A nanobody against a winged helix-turn-helix transcriptional regulator from Pyramidobacter porci

Target sequence: MEHLVLFKALADGTRLKIVRLLLEHRRCVRALARELELSEAAVSQHLKVLREADIVIGQRRGYFMHYDVDRRTLQDLARGIGDLGAVGRACPPDERSCPNAGARCRSDFSTDDGRETKEERQ

Starting nanobody, numbered sequentially along the chain: QVQLVESGGGSVQPGESLRLSCQASGRDFGGRLMAWYRQAPGKQRELVARIYRTGLTFYGDSAWGRFTISRDNTRNTVYLQMTSLNVEDTAVYYCNGEPREFDEDDDEYDYWGRGTQVTVSS

Modelled complex:
Amino acid sequence: MEHLVLFKALADGTRLKIVRLLLEHRRCVRALARELELSEAAVSQHLKVLREADIVIGQRRGYFMHYDVDRRTLQDLARGIGDLGAVGRACPPDERSCPNAGARCRSDFSTDDGRETKEERQ
Amino acid sequence: QVQLVESGGGSVQPGESLRLSCQASGRDFGGRLMAWYRQAPGKQRELVARIYRTGLTFYGDSAWGRFTISRDNTRNTVYLQMTSLNVEDTAVYYCNGEPREFDEDDDEYDYWGRGTQVTVSS
């Protein structure tokens, strides 16, 4: 799955808290560390994971780097998840050893020839 | 400093395909958010597709289902495979690269190519 890095980055309670805080407004490492009661080193490690997943971007303001969430990444990921749930069913392969291979492949919604189809009668 | 050079444009008939390439010079290609934009005469520049360093993609409405964006970080190249072209796809296509870490005082956060013309006509 192309999105695995993003899922792994978000699958952490501390990183979710960081994302929520940065969605309120941008913050530097020191501010995040204070709010989360973590060391700056620990926060920097979490931010590295979020940056590498394209979730967080860094912006220098004076002597300090400030971080913010790239909302486009979250929105594009949500669309990708939605598309995954919309994938149509495939016909089972012609291998009969698999427990899920009992059903014939039918188009439940294909009736555009103007006549009753056999699939509708069945 | 990063320079982006597009190629692969040209004149084609409706229904045909083209592949655009964008060659980046510079060392930070792999960490950039890359995108294709287009601008038809008399219209605003619009997003066609973007691709994150993680491989996550997004397609604008005009490109969905017909175009594919990809990247090769070892060759510093982004591609746009366009299929089923129609007259409405006639435009100048621009490659765009956005750094994921930048100074607030930079006047320009994005890098743009000079564009490549795509013309679809009978």

All structures and effects on binding described here come from a prediction model, and none has been measured.

The first round tries L56F in the binder's CDR2, and the design comes out about level by the score. Leucine lies against the target's helical residues H3, T73, D76 and L77. The larger phenylalanine reaches target E2 and L6 but leaves T73, while binder T54 loses touch with L6. The ring seems to trade contacts for others of similar worth, and L56 stays.

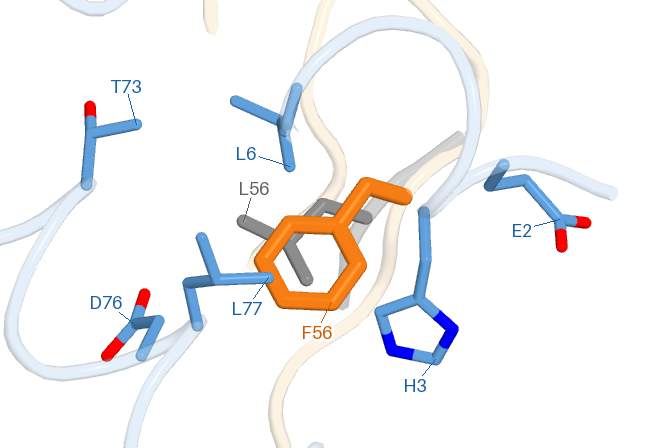
L56F beside target E2, H3, L6, T73, D76 and L77, with the old side chain gray, the new one orange and target residues blue. Dashes in these pictures mark polar contacts in a single prediction; the description keeps to bonds found in a majority of the models.

The next round pairs Y52N with L56F, both in CDR2, and the result is a large predicted loss. Binder Y52 rests against target D54, T73 and D76, and hydrogen bonds to D76 and the backbone of R72 and T73. After the swaps, the model cannot place the binder reliably. Since L56F alone was harmless, suspicion falls on the asparagine, probably too short to fill the tyrosine's place.

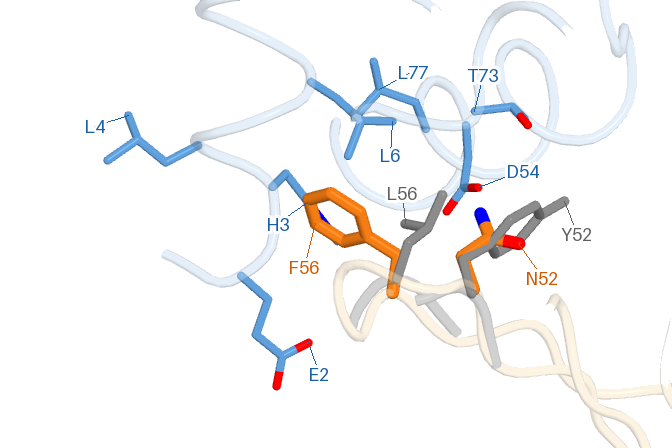
Y52N and L56F laid onto the earlier design's pose, near target H3, L6, D54, T73 and L77.

With F58H, also in CDR2, the design is more likely to bind, by the model. Phenylalanine leans on target D76 and R79. Histidine gives up R79 but stays against D76 and hydrogen bonds to it. A polar ring plausibly suits that carboxylate better than a purely hydrocarbon one. Although binder D103 loses its salt bridge to target R60, this becomes the best design so far.

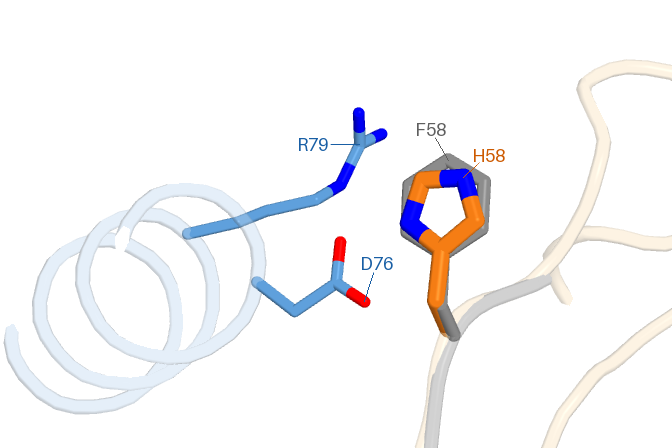
F58H with target D76 and R79.

Round four tests Y52F, which proves far inferior by the score. Phenylalanine keeps the ring and lacks only the hydroxyl, yet once again the model finds no dependable placement for the binder. This suggests that bulk is not enough here, and that the tyrosine's hydrogen bonding around target R72, T73 and D76 anchors the interface. Y52 is kept.

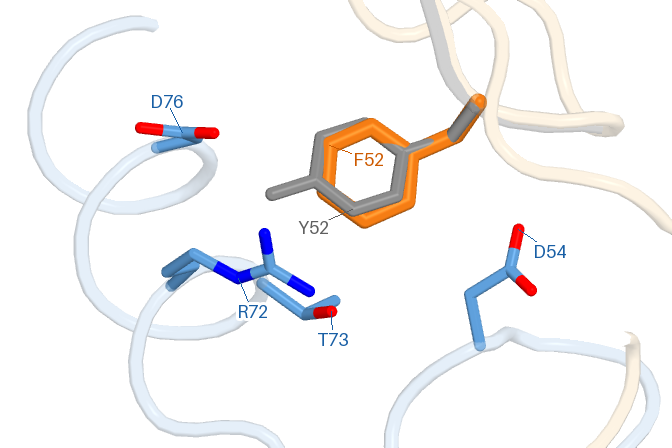
Y52F laid onto the earlier design's pose, with target D54, R72, T73 and D76.

In CDR3, D103P brings no real predicted change. By now the aspartate only grazes target R60, and proline makes no lasting contact with the target. There was apparently little to lose, and the loop tolerates the stiffer residue. The swap is not adopted.

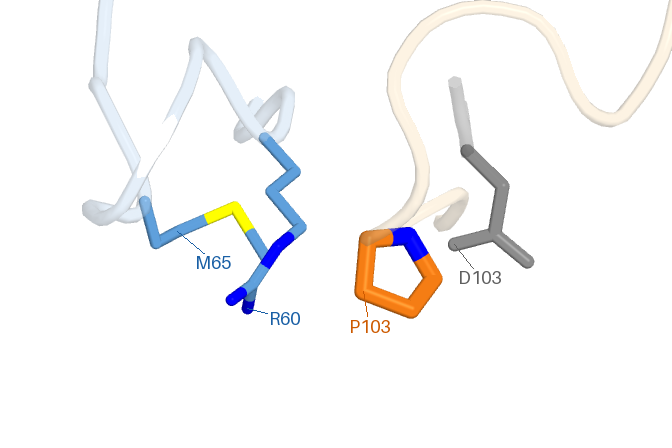
D103P near target R60 and M65, with the old binder laid onto the new pose.

Next door, F102L leaves the design about as likely to bind, by the model. Binder F102 lies alongside a target strand, touching Q59 and forming backbone-to-backbone hydrogen bonds with G58 and R60. Leucine holds on to Q59 and G58 but drops the bond to R60. An aromatic ring seems unnecessary for this pairing, though F102 remains for now.

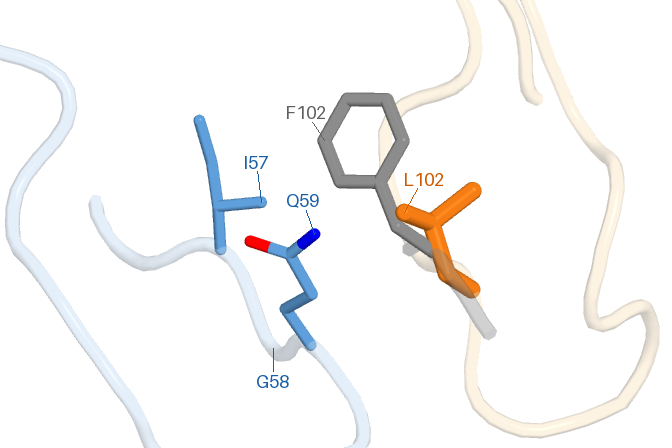
F102L beside target I57, G58 and Q59.

Round seven combines R50H in CDR2 with R100K in CDR3, for a predicted loss. Binder R50 forms a salt bridge with target D76 and lies against R72, despite their shared charge; histidine manages only a hydrogen bond to D76. Binder R100 bridges to target D54 and D70, whereas lysine finds no stable partner. Binder H58 also loses its hydrogen bond to D76, while binder R32 picks up target I57 and D70. Weaker pairing with the target's acids is a plausible cause, but the blame cannot be divided between the swaps, and both are dropped.

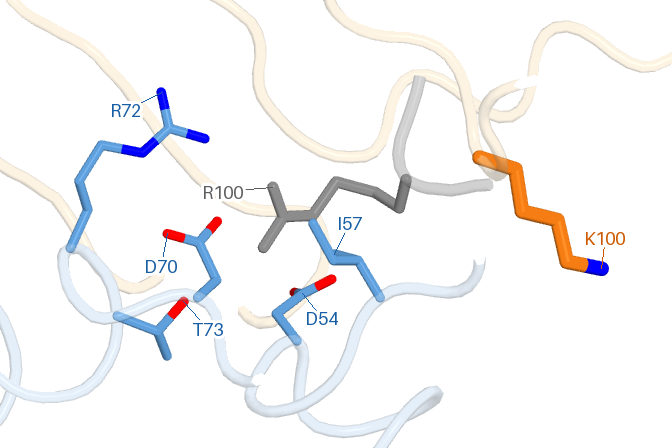
R100K with target D54, I57, D70, R72 and T73.

G31L in CDR1 together with F102I in CDR3 gives a design that is far superior by the score. Position 31 makes no sustained contact before or after. Isoleucine keeps the backbone bonds to target G58 and R60 and the contact with Q59, and adds I57; its branched side chain generally suits a strand-like backbone. Binder R32 now touches target I57 and forms a salt bridge with D70, while binder R53 and R100 lose contacts with target D54. R32 made the same gains in the previous round, so they cannot be the whole explanation. Neither swap can claim the credit alone, and both enter the best design so far.

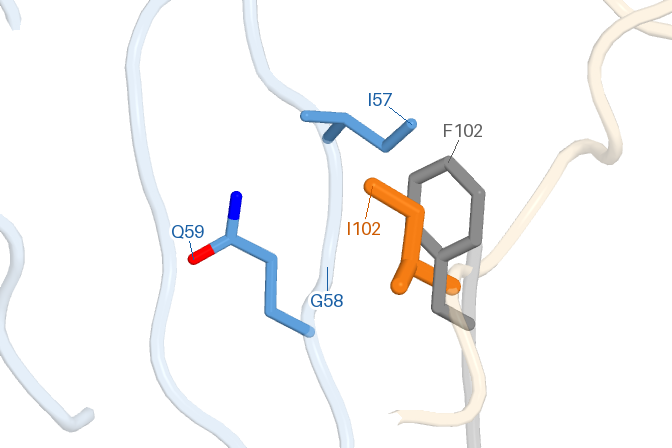
F102I beside target I57, G58 and Q59.

Back in CDR2, T54V is neutral by the score. Binder T54 sits against target L6, A53 and D54, hydrogen bonding to D54 through both backbone and side chain. Valine has nearly the same shape and preserves everything but the side-chain bond, while binder R53 regains a backbone bond to target D54. The hydroxyl looks dispensable, but the swap is not taken up here.

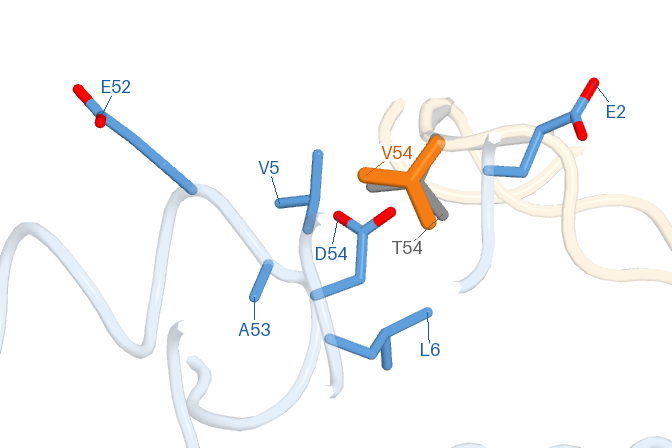
T54V among target V5, L6, E52, A53 and D54.

Round ten makes D110N, late in CDR3, with neither a predicted gain nor a predicted loss. Neither residue holds any contact with the target, so removing this charge apparently matters little. D110 stays.

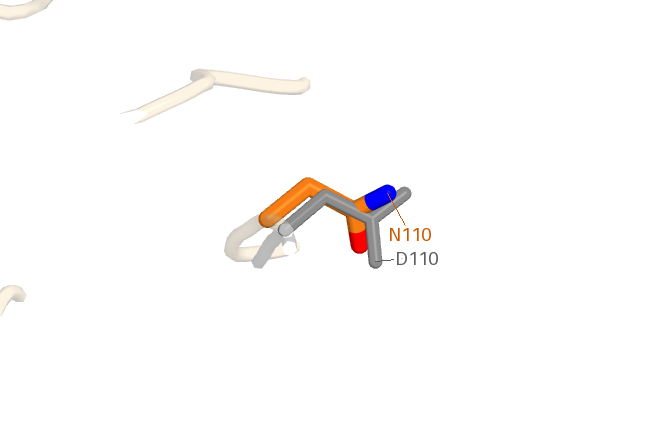
D110N, with no target residue close enough to be drawn.

Three swaps come next, R32L, L56F and I102Y, and the model rates the design less likely to bind. In CDR1, leucine gives up all of R32's contacts, including those with target D54 and I57 and the salt bridge to D70. F56 adds target L6, and Y102 keeps the backbone pairing but leaves target I57. Binder T54 also loses its hydrogen bonds to target D54. Because L56F was neutral earlier, the other two swaps are the likelier causes. None is kept.

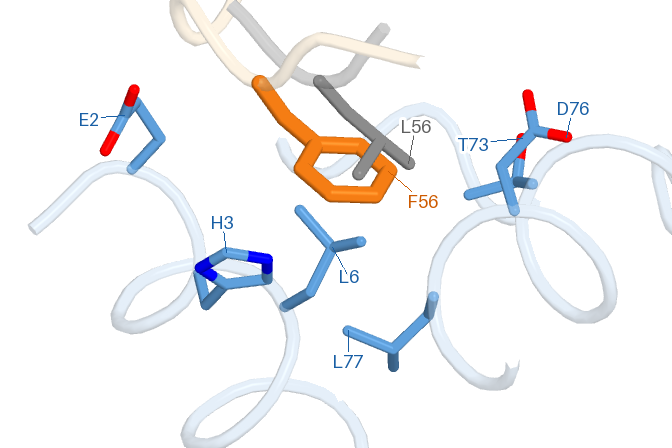
L56F with target E2, H3, L6, T73, D76 and L77.

The combination of R50Y, T54I and E104D produces a large predicted loss. Tyrosine at binder position 50 reduces the salt bridge with target D76 to a hydrogen bond, and isoleucine makes the same contacts that valine did. In CDR3, the shorter D104 keeps its backbone bond to target R60 but loses the salt bridge to R26, and neighbouring binder D105 lets go of target R61 and G62. The two lost salt bridges could account for the result, though no swap is isolated. All three are discarded.

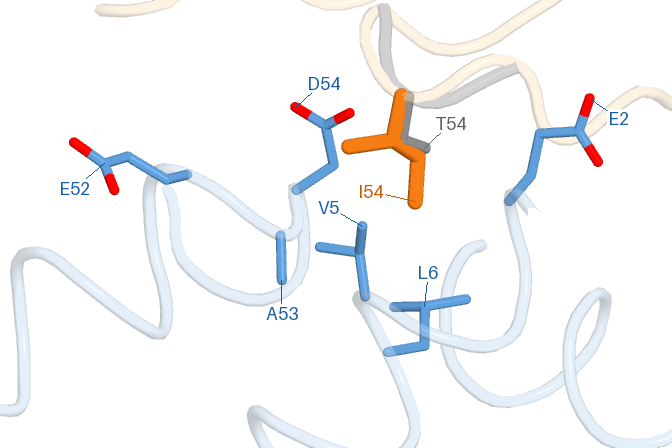
T54I among target V5, L6, E52, A53 and D54.

On its own, R32H scores about the same as the best design so far. Histidine still touches target D54 and I57, replaces the salt bridge to D70 with a hydrogen bond, and avoids placing a full positive charge beside target R72. Binder R53 also gains a salt bridge to target D54. A charge at position 32 thus seems optional when a polar group still engages D70. R32 is retained.

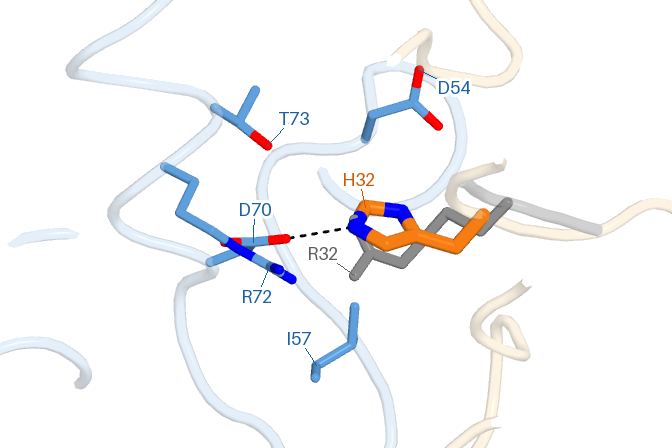
R32H with target D54, I57, D70, R72 and T73.

Round fourteen brings together F29S, T54V and D106S, and the design is superior by the score. Binder positions 29, in CDR1, and 106, in CDR3, have no persistent target contact in either form. Valine behaves as it did alone, when it made no difference, and binder R53 again gains its backbone bond to target D54. The contacts do not explain the improvement, which might come from effects on loop shape. All three swaps join the best design so far.

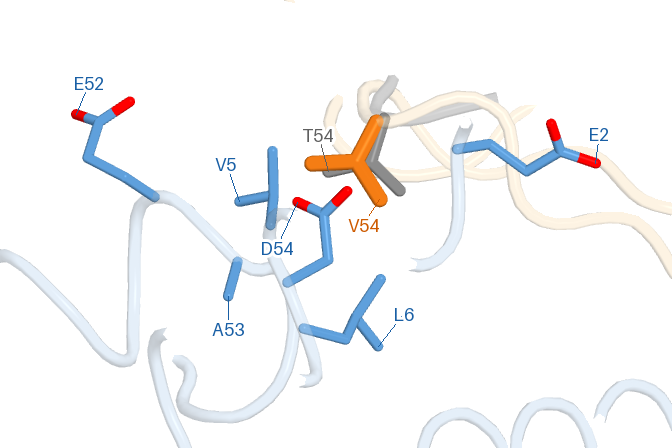
T54V with target V5, L6, E52, A53 and D54.

With G30S and R32L in CDR1, the design is much less likely to bind, by the model. Position 30 stays clear of the target. Leucine touches target D54 and I57 this time, but cannot replace the salt bridge to D70. Binder Y52 also loses its hydrogen bonds to target R72, T73 and D76, which may matter most, given round four. Either swap could have disturbed that anchor, and neither is carried forward.

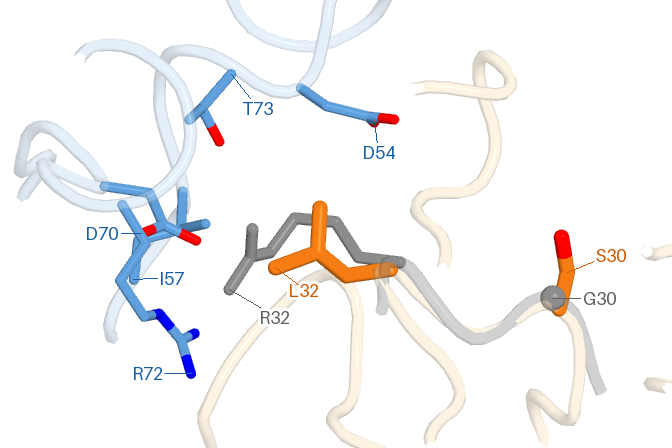
R32L and G30S, with target D54, I57, D70, R72 and T73.

R32K, H58N and E98Q, one in each CDR, add up to a large predicted loss. Lysine keeps the salt bridge to target D70 but leaves I57. Asparagine still hydrogen bonds to target D76 and adds a bond to R79. Glutamine turns binder E98's salt bridge with target R72 into a hydrogen bond, while removing a like charge near D70. Losing that bridge may leave R72 poorly balanced beside the binder's positive residues, but these modest contact changes do not clearly explain so large a drop. The swaps are set aside.

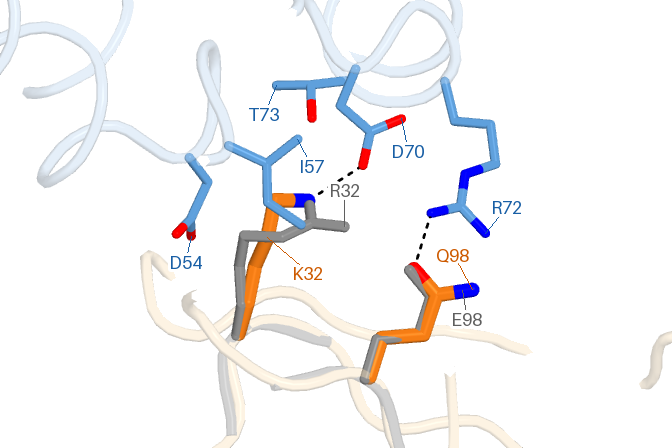
R32K and E98Q, with target D54, I57, D70, R72 and T73.

Round seventeen tries R32W with I102Y, and the pair is inferior by the score. Tryptophan covers target D54, I57 and D70 but makes no polar bond to D70. Tyrosine keeps the backbone pairing and adds a hydrogen bond to target Q59. Binder R100 gains bonds to target R51, D54 and G58, while binder D105 loses R61 and G62. The new bonds apparently do not compensate, and since both designs carrying I102Y also changed position 32, the two effects remain entangled. Neither swap is kept.

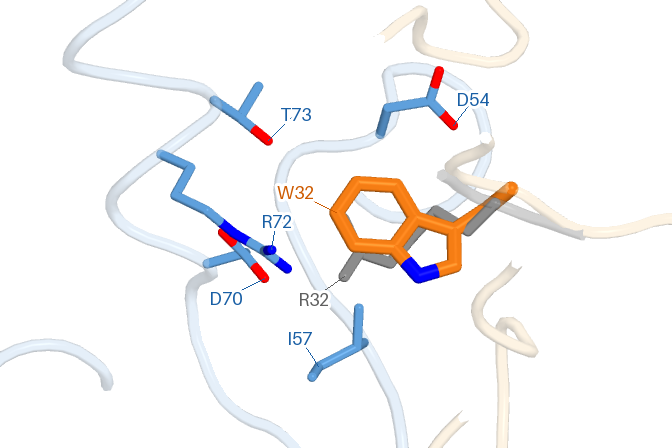
R32W with target D54, I57, D70, R72 and T73.

The best design overall is the one from round fourteen, carrying F29S, G31L, T54V, F58H, F102I and D106S. It is far superior to the start by the score, and the model is confident of its interface.

Final nanobody: QVQLVESGGGSVQPGESLRLSCQASGRDSGLRLMAWYRQAPGKQRELVARIYRVGLTHYGDSAWGRFTISRDNTRNTVYLQMTSLNVEDTAVYYCNGEPREIDEDSDEYDYWGRGTQVTVSS

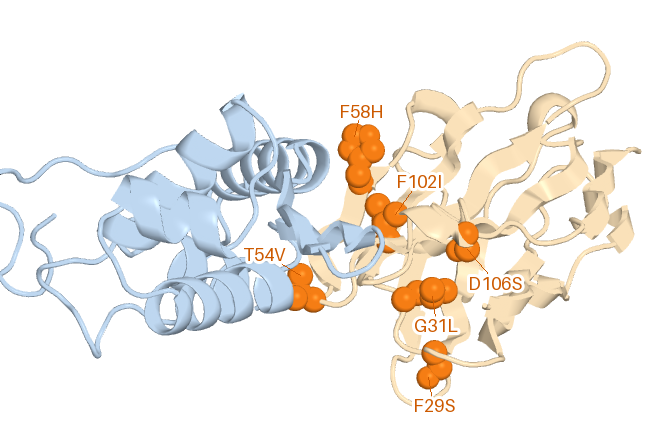
The whole final complex, with the target pale blue, the binder pale orange and side chains that differ from the start as orange spheres.

Above all, the predictions favor a tyrosine at binder position 52, hydrogen bonding to target D76 and the backbone of R72 and T73; even phenylalanine is a poor substitute. Target D76 is further served by a positive R50 and a polar H58, the only single swap to give a predicted gain. Nearby, hydrophobic contact is forgiving, with leucine or phenylalanine at binder position 56 and threonine or valine at 54.

Along the target's strand, the predictions favor CDR3 backbone pairing with G58 and R60, with isoleucine at binder position 102 in the best design. At binder position 32, they favor arginine or histidine, which touch target I57 while bonding to D70. They also support keeping binder E98 opposite target R72, E104 within reach of target R26, and arginine at 100, though this evidence comes from combined swaps. The changes to avoid are removing the Y52 hydroxyl and, less certainly, placing leucine, tryptophan or lysine at 32, placing tyrosine at 102, or weakening several salt bridges at once.